A phenylalanine juts from a helix of the target, offering a broad, oily ring to whatever settles against it. The target is a LytR/AlgR family response regulator transcription factor from Pedobacter, possibly just one domain of it.

Target sequence: MKQLLDKNSKNKKAYNCVVIDDEPHVLFQISDYVSAVRKLKLVASFLKPVDGINFINSTNTRIDFLFLDISMQVLNGIETASLLRDKVQFLIFITAYEKYAIEAFHADCDAFVLKPISFEKLLNTVNLLLKKHHRLK

Our starting minibinder, 72 residues long: PLSPAEAESFVRFLVPHALERREAVERLARETGDDDFRPPRSLSAYAAEIGLPEEYDPAAEEADRILAELLQ

Structure prediction before any mutation:
Amino acid sequence: MKQLLDKNSKNKKAYNCVVIDDEPHVLFQISDYVSAVRKLKLVASFLKPVDGINFINSTNTRIDFLFLDISMQVLNGIETASLLRDKVQFLIFITAYEKYAIEAFHADCDAFVLKPISFEKLLNTVNLLLKKHHRLK
Amino acid sequence: PLSPAEAESFVRFLVPHALERREAVERLARETGDDDFRPPRSLSAYAAEIGLPEEYDPAAEEADRILAELLQ
């Protein structure tokens, strides 16, 4: 029973997720992946960074995971990350461009993931970050 | 509503990834337990969301032909 109670952290609300990606297909793909994982909850998804920024700044809901694409407008994605870093627990960049890894590191991201992303890649990234942050309380 | 080009792009991109996710969930649920995952989105609900016919099955051998017909 005690081990079940430790695993039954699911009595908590699920981890809140937001996705920002200017490619509709990828936005839908990541949304589908998040929706398949019981401990994750897709709160919102945005094609435009400004809409994501406005939502996250106005919400009273803690955002646990932000999946953010920096690919085609690197400075825009980096600027978006800087504006939102303190508003989200985990910041994950998803991009087609390995060359932006240094810029992503300077934006204090928690993970940098290259496209094409798979379900297992997304899940492993989430689980790794949660393991590193075992002492959330 | 989606343009024909937008619908084709969605179908050609999204369906293989939804199948990959379904297969991965089925395998991982056997290894780690069903409690970690929500039931897969039904193919009919997914197809309806992107405008595909209800009888569409992306795992069927004729999936590419059905996609081509939908986009006409």

The structures here are predicted, and every verdict on binding is computed from them rather than measured.

That ring is the target's Phe28. The binder's first helix runs past it toward the target's Tyr33 and Phe119, a loop follows the target's backbone around Arg38, and the second helix returns to Phe28. Each variant is compared with the parent sequence, the best design up to that point.

Is p.Tyr46Leu bad news for binding? No, good news: predicted binding rises sharply, and this becomes the parent sequence. Tyr46, in the binder's second helix, rests against the target's Phe28. Leucine keeps that contact and adds the target's Asp32, while the binder's Leu43 and Ala47 reach Phe28 and its Ile50 meets the target's Ser31. The smaller side chain probably lets the whole helix settle closer.

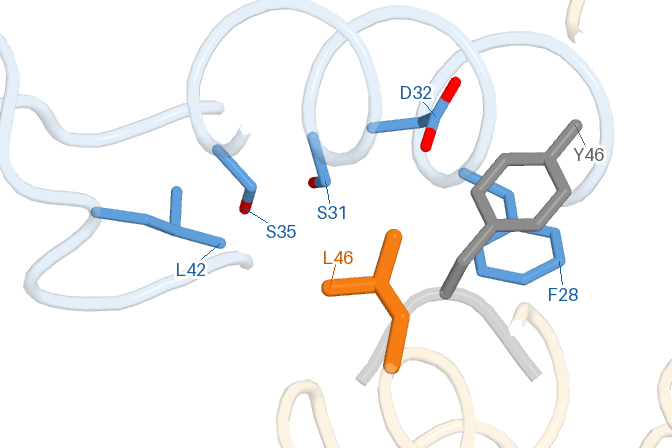
The p.Tyr46Leu site near target Phe28, Ser31 and Asp32, with the old binder laid onto the new pose, the old side chain gray, the new one orange and target residues blue. Dashes in these pictures mark polar contacts in a single prediction; the text goes by what most predictions agree on, which may be fewer bonds.

Suppose we could order p.Arg21Met+p.Leu28Val: should we expect better or worse binding? Worse; predicted binding drops steeply. In the binder's first helix, Arg21 forms a salt bridge with the target's Asp32 and lies along Tyr33, Ala36 and Phe119. Methionine touches them all but has no charge for the bridge. Val28 meets the target's Phe119 and Glu120, which leucine only grazed, and the binder's Arg38 loses some hydrogen bonds to the target's backbone. Losing the Arg21 bridge is a plausible cause, even though the binder's Arg41 now pairs with Asp32, but the mutations cannot be judged separately.

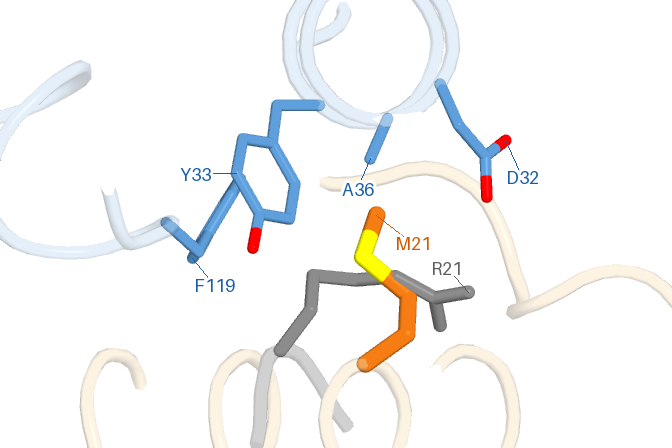
The p.Arg21Met site with target Asp32, Tyr33, Ala36 and Phe119.

Is binding lower or higher after p.Glu23Arg+p.Phe37Tyr? Much lower, the prediction says. Position 23, in the first helix, has no lasting target contact with either side chain. In the loop, Tyr37 does what phenylalanine did, nestling against the target's Phe119 and Leu123 while its backbone bonds to the target's Arg38. Elsewhere, the binder's Leu43 and Ile50 lose contacts. A hydroxyl may be unwelcome in that oily patch, but the charge reversal could also be responsible.

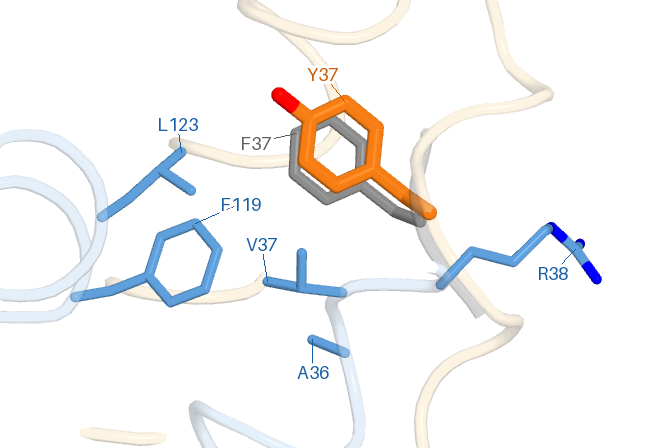
The p.Phe37Tyr site with target Arg38, Phe119 and Leu123.

With p.Asp36Glu, is binding tightened or loosened? Seemingly neither, in the model, so the parent sequence stays. This loop residue makes a backbone-to-backbone hydrogen bond with the target's Arg38 before and after. A longer side chain of the same charge would have little reason to disturb it.

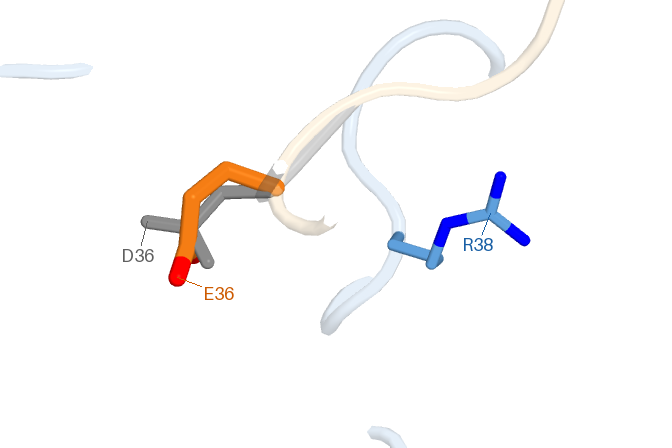
The p.Asp36Glu site beside target Arg38.

After p.Ala60Gly, does binding go down? Yes, it is predicted to fall a long way. Neither residue, in the binder's third helix, has a steady target contact. Yet the binder's Arg21 loses the target's Phe119, Leu43 loses Phe28 and Leu46 loses Asp32, although binder Arg41 gains a salt bridge to Asp32. Glycine favors helices less than alanine does, so it may unsettle the fold that positions these residues.

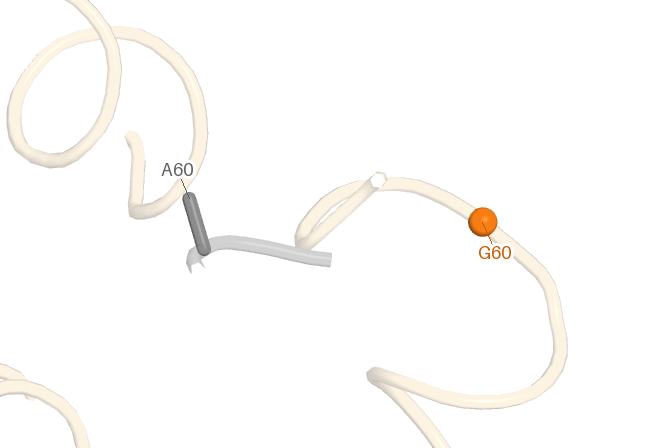
The p.Ala60Gly site, with the old binder laid onto the new pose and no target residue close enough to draw.

Does p.Arg41Glu spell trouble? Yes, predicted binding suffers badly. The binder's loop residue Arg41 only brushes the target's Ser35, and glutamate finds no steady partner. The binder's Ile50 shifts its contacts, and its Leu52 leaves the target's Leu47. Those changes explain little, but recall that position 41 can reach the target's Asp32: a negative charge here may be repelled.

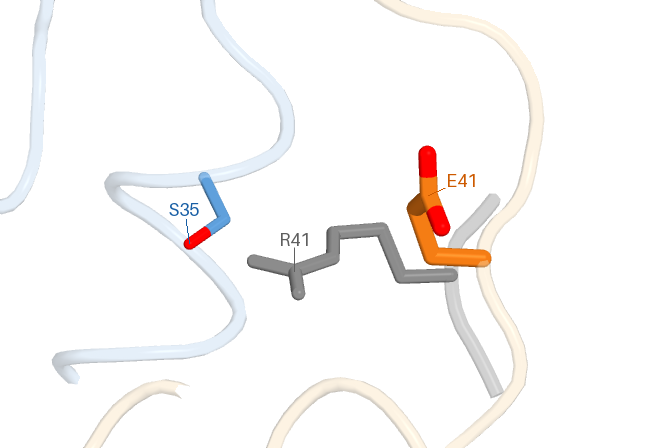
The p.Arg41Glu site near target Ser35.

Would p.His17Asn+p.Leu43Pro bind better or worse than the parent sequence? Better; predicted binding improves, and both mutations are carried forward. His17, in the first helix, hydrogen-bonds to and leans on the target's Gln29, whereas asparagine merely skims Gln29 and Tyr33. Position 43 touches the target's Phe28 as either leucine or proline. The contacts do not explain the gain. Proline often suits the start of a helix and might steady the second one, but neither mutation can take the credit alone.

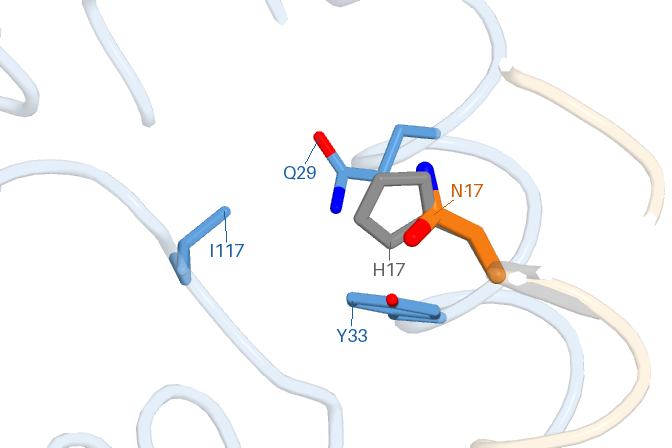
The p.His17Asn site with target Gln29, Tyr33 and Ile117.

Where does p.Asp35Glu leave binding, lower or higher? Neither; the prediction is essentially the same, and we keep aspartate. In the binder's loop, Asp35 uses its backbone to bond with the target's Arg38. Glutamate trades that for a salt bridge with the target's Lys39, a hydrogen bond to Asn127 and contact with Leu123. Exposed polar partners compete with water, which may be why the new bonds buy nothing.

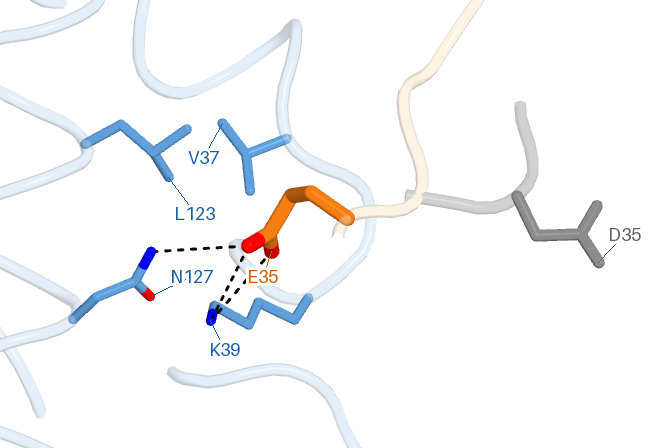
The p.Asp35Glu site with target Lys39, Leu123 and Asn127, the old binder laid onto the new pose.

Does p.Arg41Ile tighten the grip or loosen it? Neither, by the look of the prediction, and arginine stays. In the current parent sequence Arg41 has no steady target contact. Isoleucine just grazes the target's Asp32, while the binder's Ala47 slips off Phe28. The positive charge appears dispensable, which suggests that glutamate's problem was the negative charge it brought.

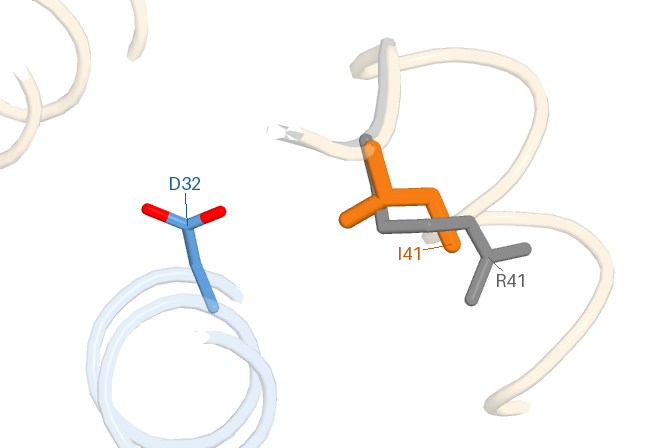
The p.Arg41Ile site near target Asp32.

Is binding going down with p.Ser9Glu? No, it is predicted to stay level, and the parent sequence is unchanged. Ser9, early in the first helix, hydrogen-bonds to the target's His25, while glutamate makes no lasting contact. This bond at the edge of the site seems to be worth little.

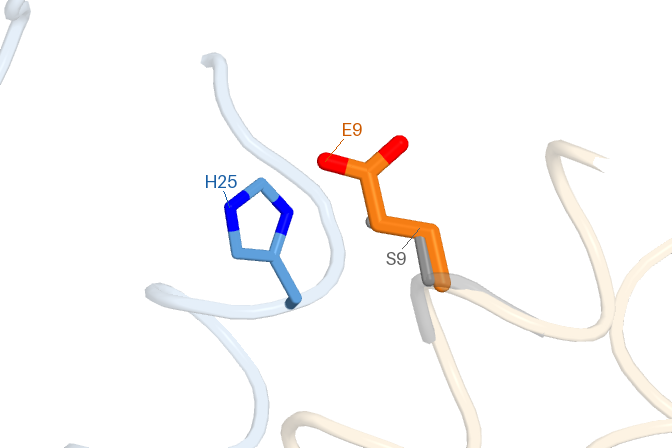
The p.Ser9Glu site beside target His25.

Is p.Leu46Phe unwelcome news? Yes, computed binding suffers heavily. Leu46 lies against the target's Phe28 and Asp32; phenylalanine keeps Phe28 but swaps Asp32 for Leu27 and Ser31. Farther off, the binder's Asp35 and Asp36 lose their backbone bonds to the target's Arg38, though Asp36 gains a salt bridge to it. Both tyrosine and phenylalanine fare far worse than leucine here, so the likely problem is a bulky ring that changes how the binder sits.

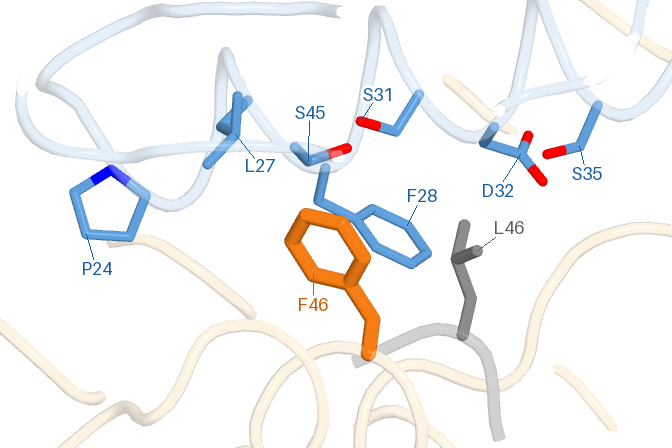
The p.Leu46Phe site with target Leu27, Phe28, Ser31 and Asp32.

If we ordered p.Ile50Tyr, would we expect a better or a worse binder? Worse; modelled binding drops sharply. Ile50, in the second helix, fits among the target's Leu27, Phe28, Ser31 and Ser45. Tyrosine keeps these and adds Leu42, but the binder's Leu52 and Tyr56 come away from the target's Pro24, and its Asp35 loses the bond to the target's Arg38. The binder's Asn17 gains hydrogen bonds, evidently too little to compensate. The large ring may prop this end of the interface open.

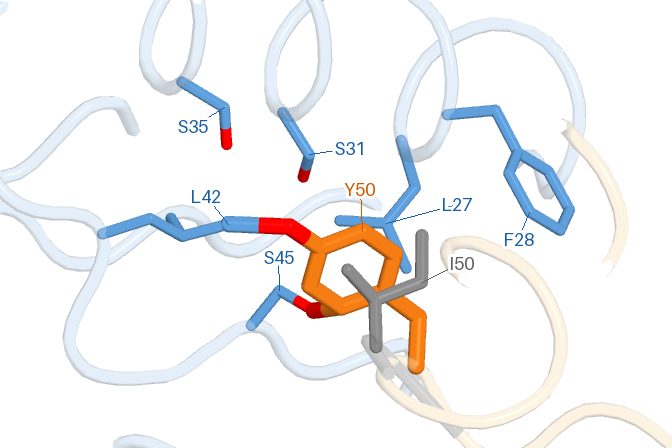
The p.Ile50Tyr site with target Leu27, Phe28, Ser31, Leu42 and Ser45.

And after p.Ile50Leu, is binding lower or higher? Far lower, as predicted by the model. Leucine retains the target's Phe28 and Ser31 but loses Leu27 and Ser45. It has the same atoms as isoleucine, branched one carbon farther from the backbone. Taken with tyrosine, this suggests a hollow that selects for shape as well as oiliness.

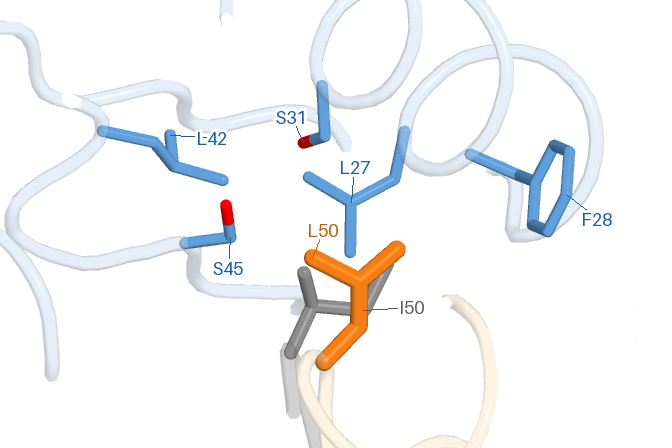
The p.Ile50Leu site with target Leu27, Phe28, Ser31 and Ser45.

With p.Asp35Phe, is the hold tighter or looser? Seemingly neither; predicted binding hardly moves, and the mutation is not kept. The backbone bond from the binder's Asp35 to the target's Arg38 disappears, and phenylalanine finds no steady partner. With aspartate, glutamate and phenylalanine all performing alike, this loop position probably contributes little.

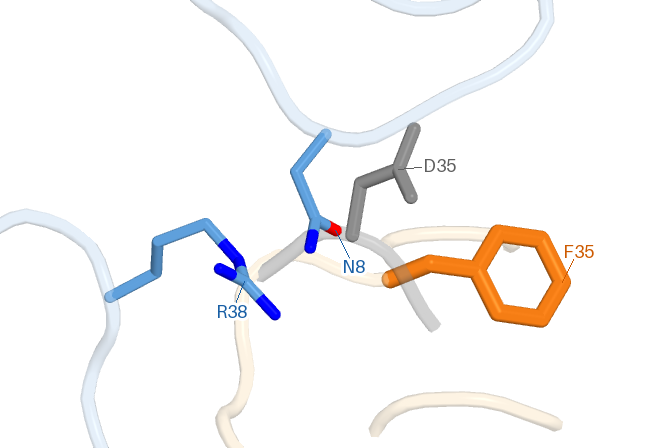
The p.Asp35Phe site with target Asn8 and Arg38.

Does binding fall after p.Glu20Leu? Yes, predicted binding falls drastically. From the first helix, Glu20 hydrogen-bonds to the target's Tyr33 and the backbone of Phe119, and touches Ser118. With leucine the complex cannot be placed reliably, so its contacts are unknown. Leucine's side chain cannot accept hydrogen bonds, and we may infer that an anchor has gone.

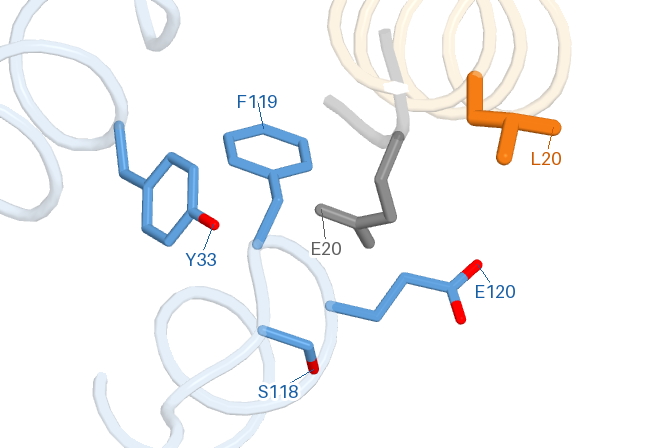
The p.Glu20Leu site with target Tyr33, Ser118 and Phe119.

Is p.Ala7Phe+p.Gln72Ser bad news? No, the prediction is neutral, and the parent sequence stands. Position 7 lies early in the binder's first helix and position 72 at the end of its chain. Neither has a steady target contact before or after, so the added ring presumably has nothing to hold.

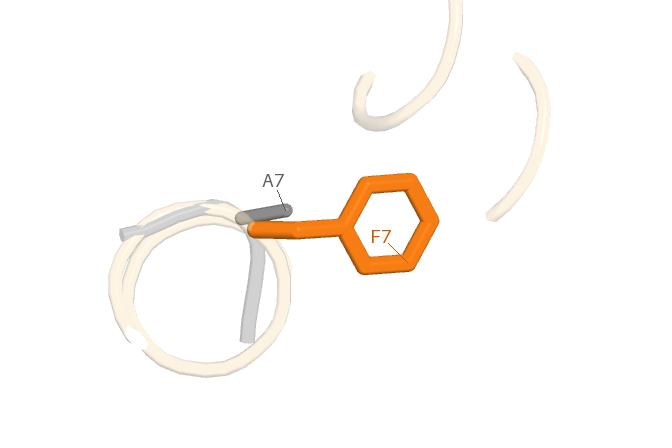
The p.Ala7Phe site, with no target residue close enough to draw.

Would p.Phe13Arg bind better or worse? Worse; predicted binding drops. Phe13, in the first helix, covers the target's His25 and Gln29, while arginine keeps only His25. The binder's Ile50 also loses the target's Leu27, though its Asn17, Glu20 and Arg21 gain contacts. A flexible, charged chain probably covers this surface less well than a flat ring.

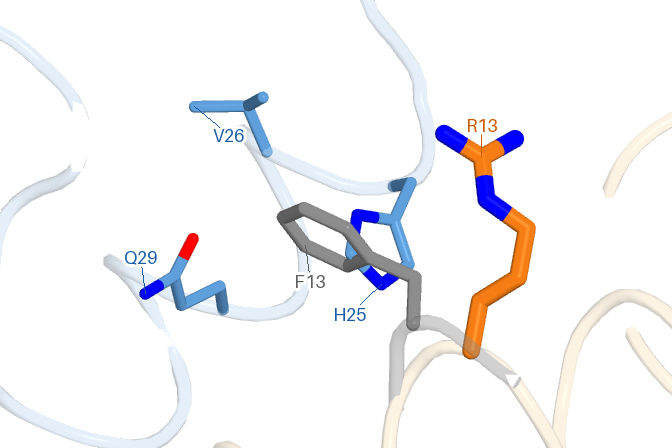
The p.Phe13Arg site with target His25, Val26 and Gln29.

The best design overall is therefore p.His17Asn+p.Leu43Pro+p.Tyr46Leu. It is predicted to bind far better than the start, with a confidently modelled interface.

Its sequence: PLSPAEAESFVRFLVPNALERREAVERLARETGDDDFRPPRSPSALAAEIGLPEEYDPAAEEADRILAELLQ

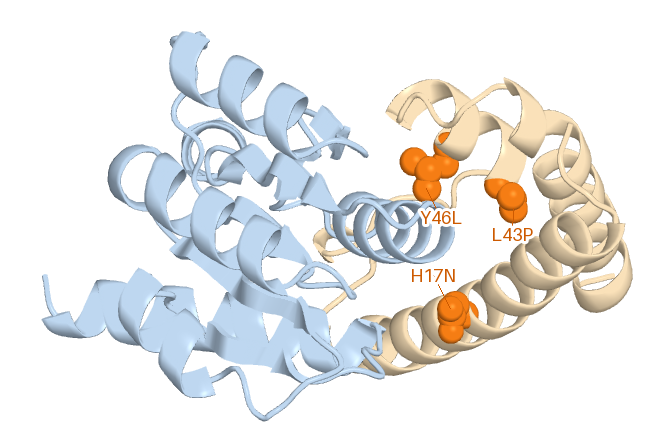
The whole final complex, with the target pale blue, the binder pale orange and the side chains that differ from the start as orange spheres.

So what does this target want? Around its Phe28, the predictions favor compact, nonpolar side chains of the right shape: leucine at binder position 46 and isoleucine at 50, with Pro43 favored in company with Asn17. On the binder's first helix, they favor phenylalanine at 13 against the target's His25 and Gln29, and glutamate at 20 to bond with the target's Tyr33 and Phe119 backbone. The binder's Arg21, paired with the target's Asp32, and its Phe37, against Phe119 and Leu123, look worth keeping, though each was changed only alongside another mutation. The binder's Arg38, which grips the target's backbone, is untested.

Binder positions 7, 9, 35, 36 and 72 tolerate the changes tried, without predicted gain. The predictions argue against aromatic rings at 46, tyrosine or leucine at 50, leucine at 20, arginine at 13, a negative charge at 41, and glycine at 60, even though that position makes no steady contact with the target.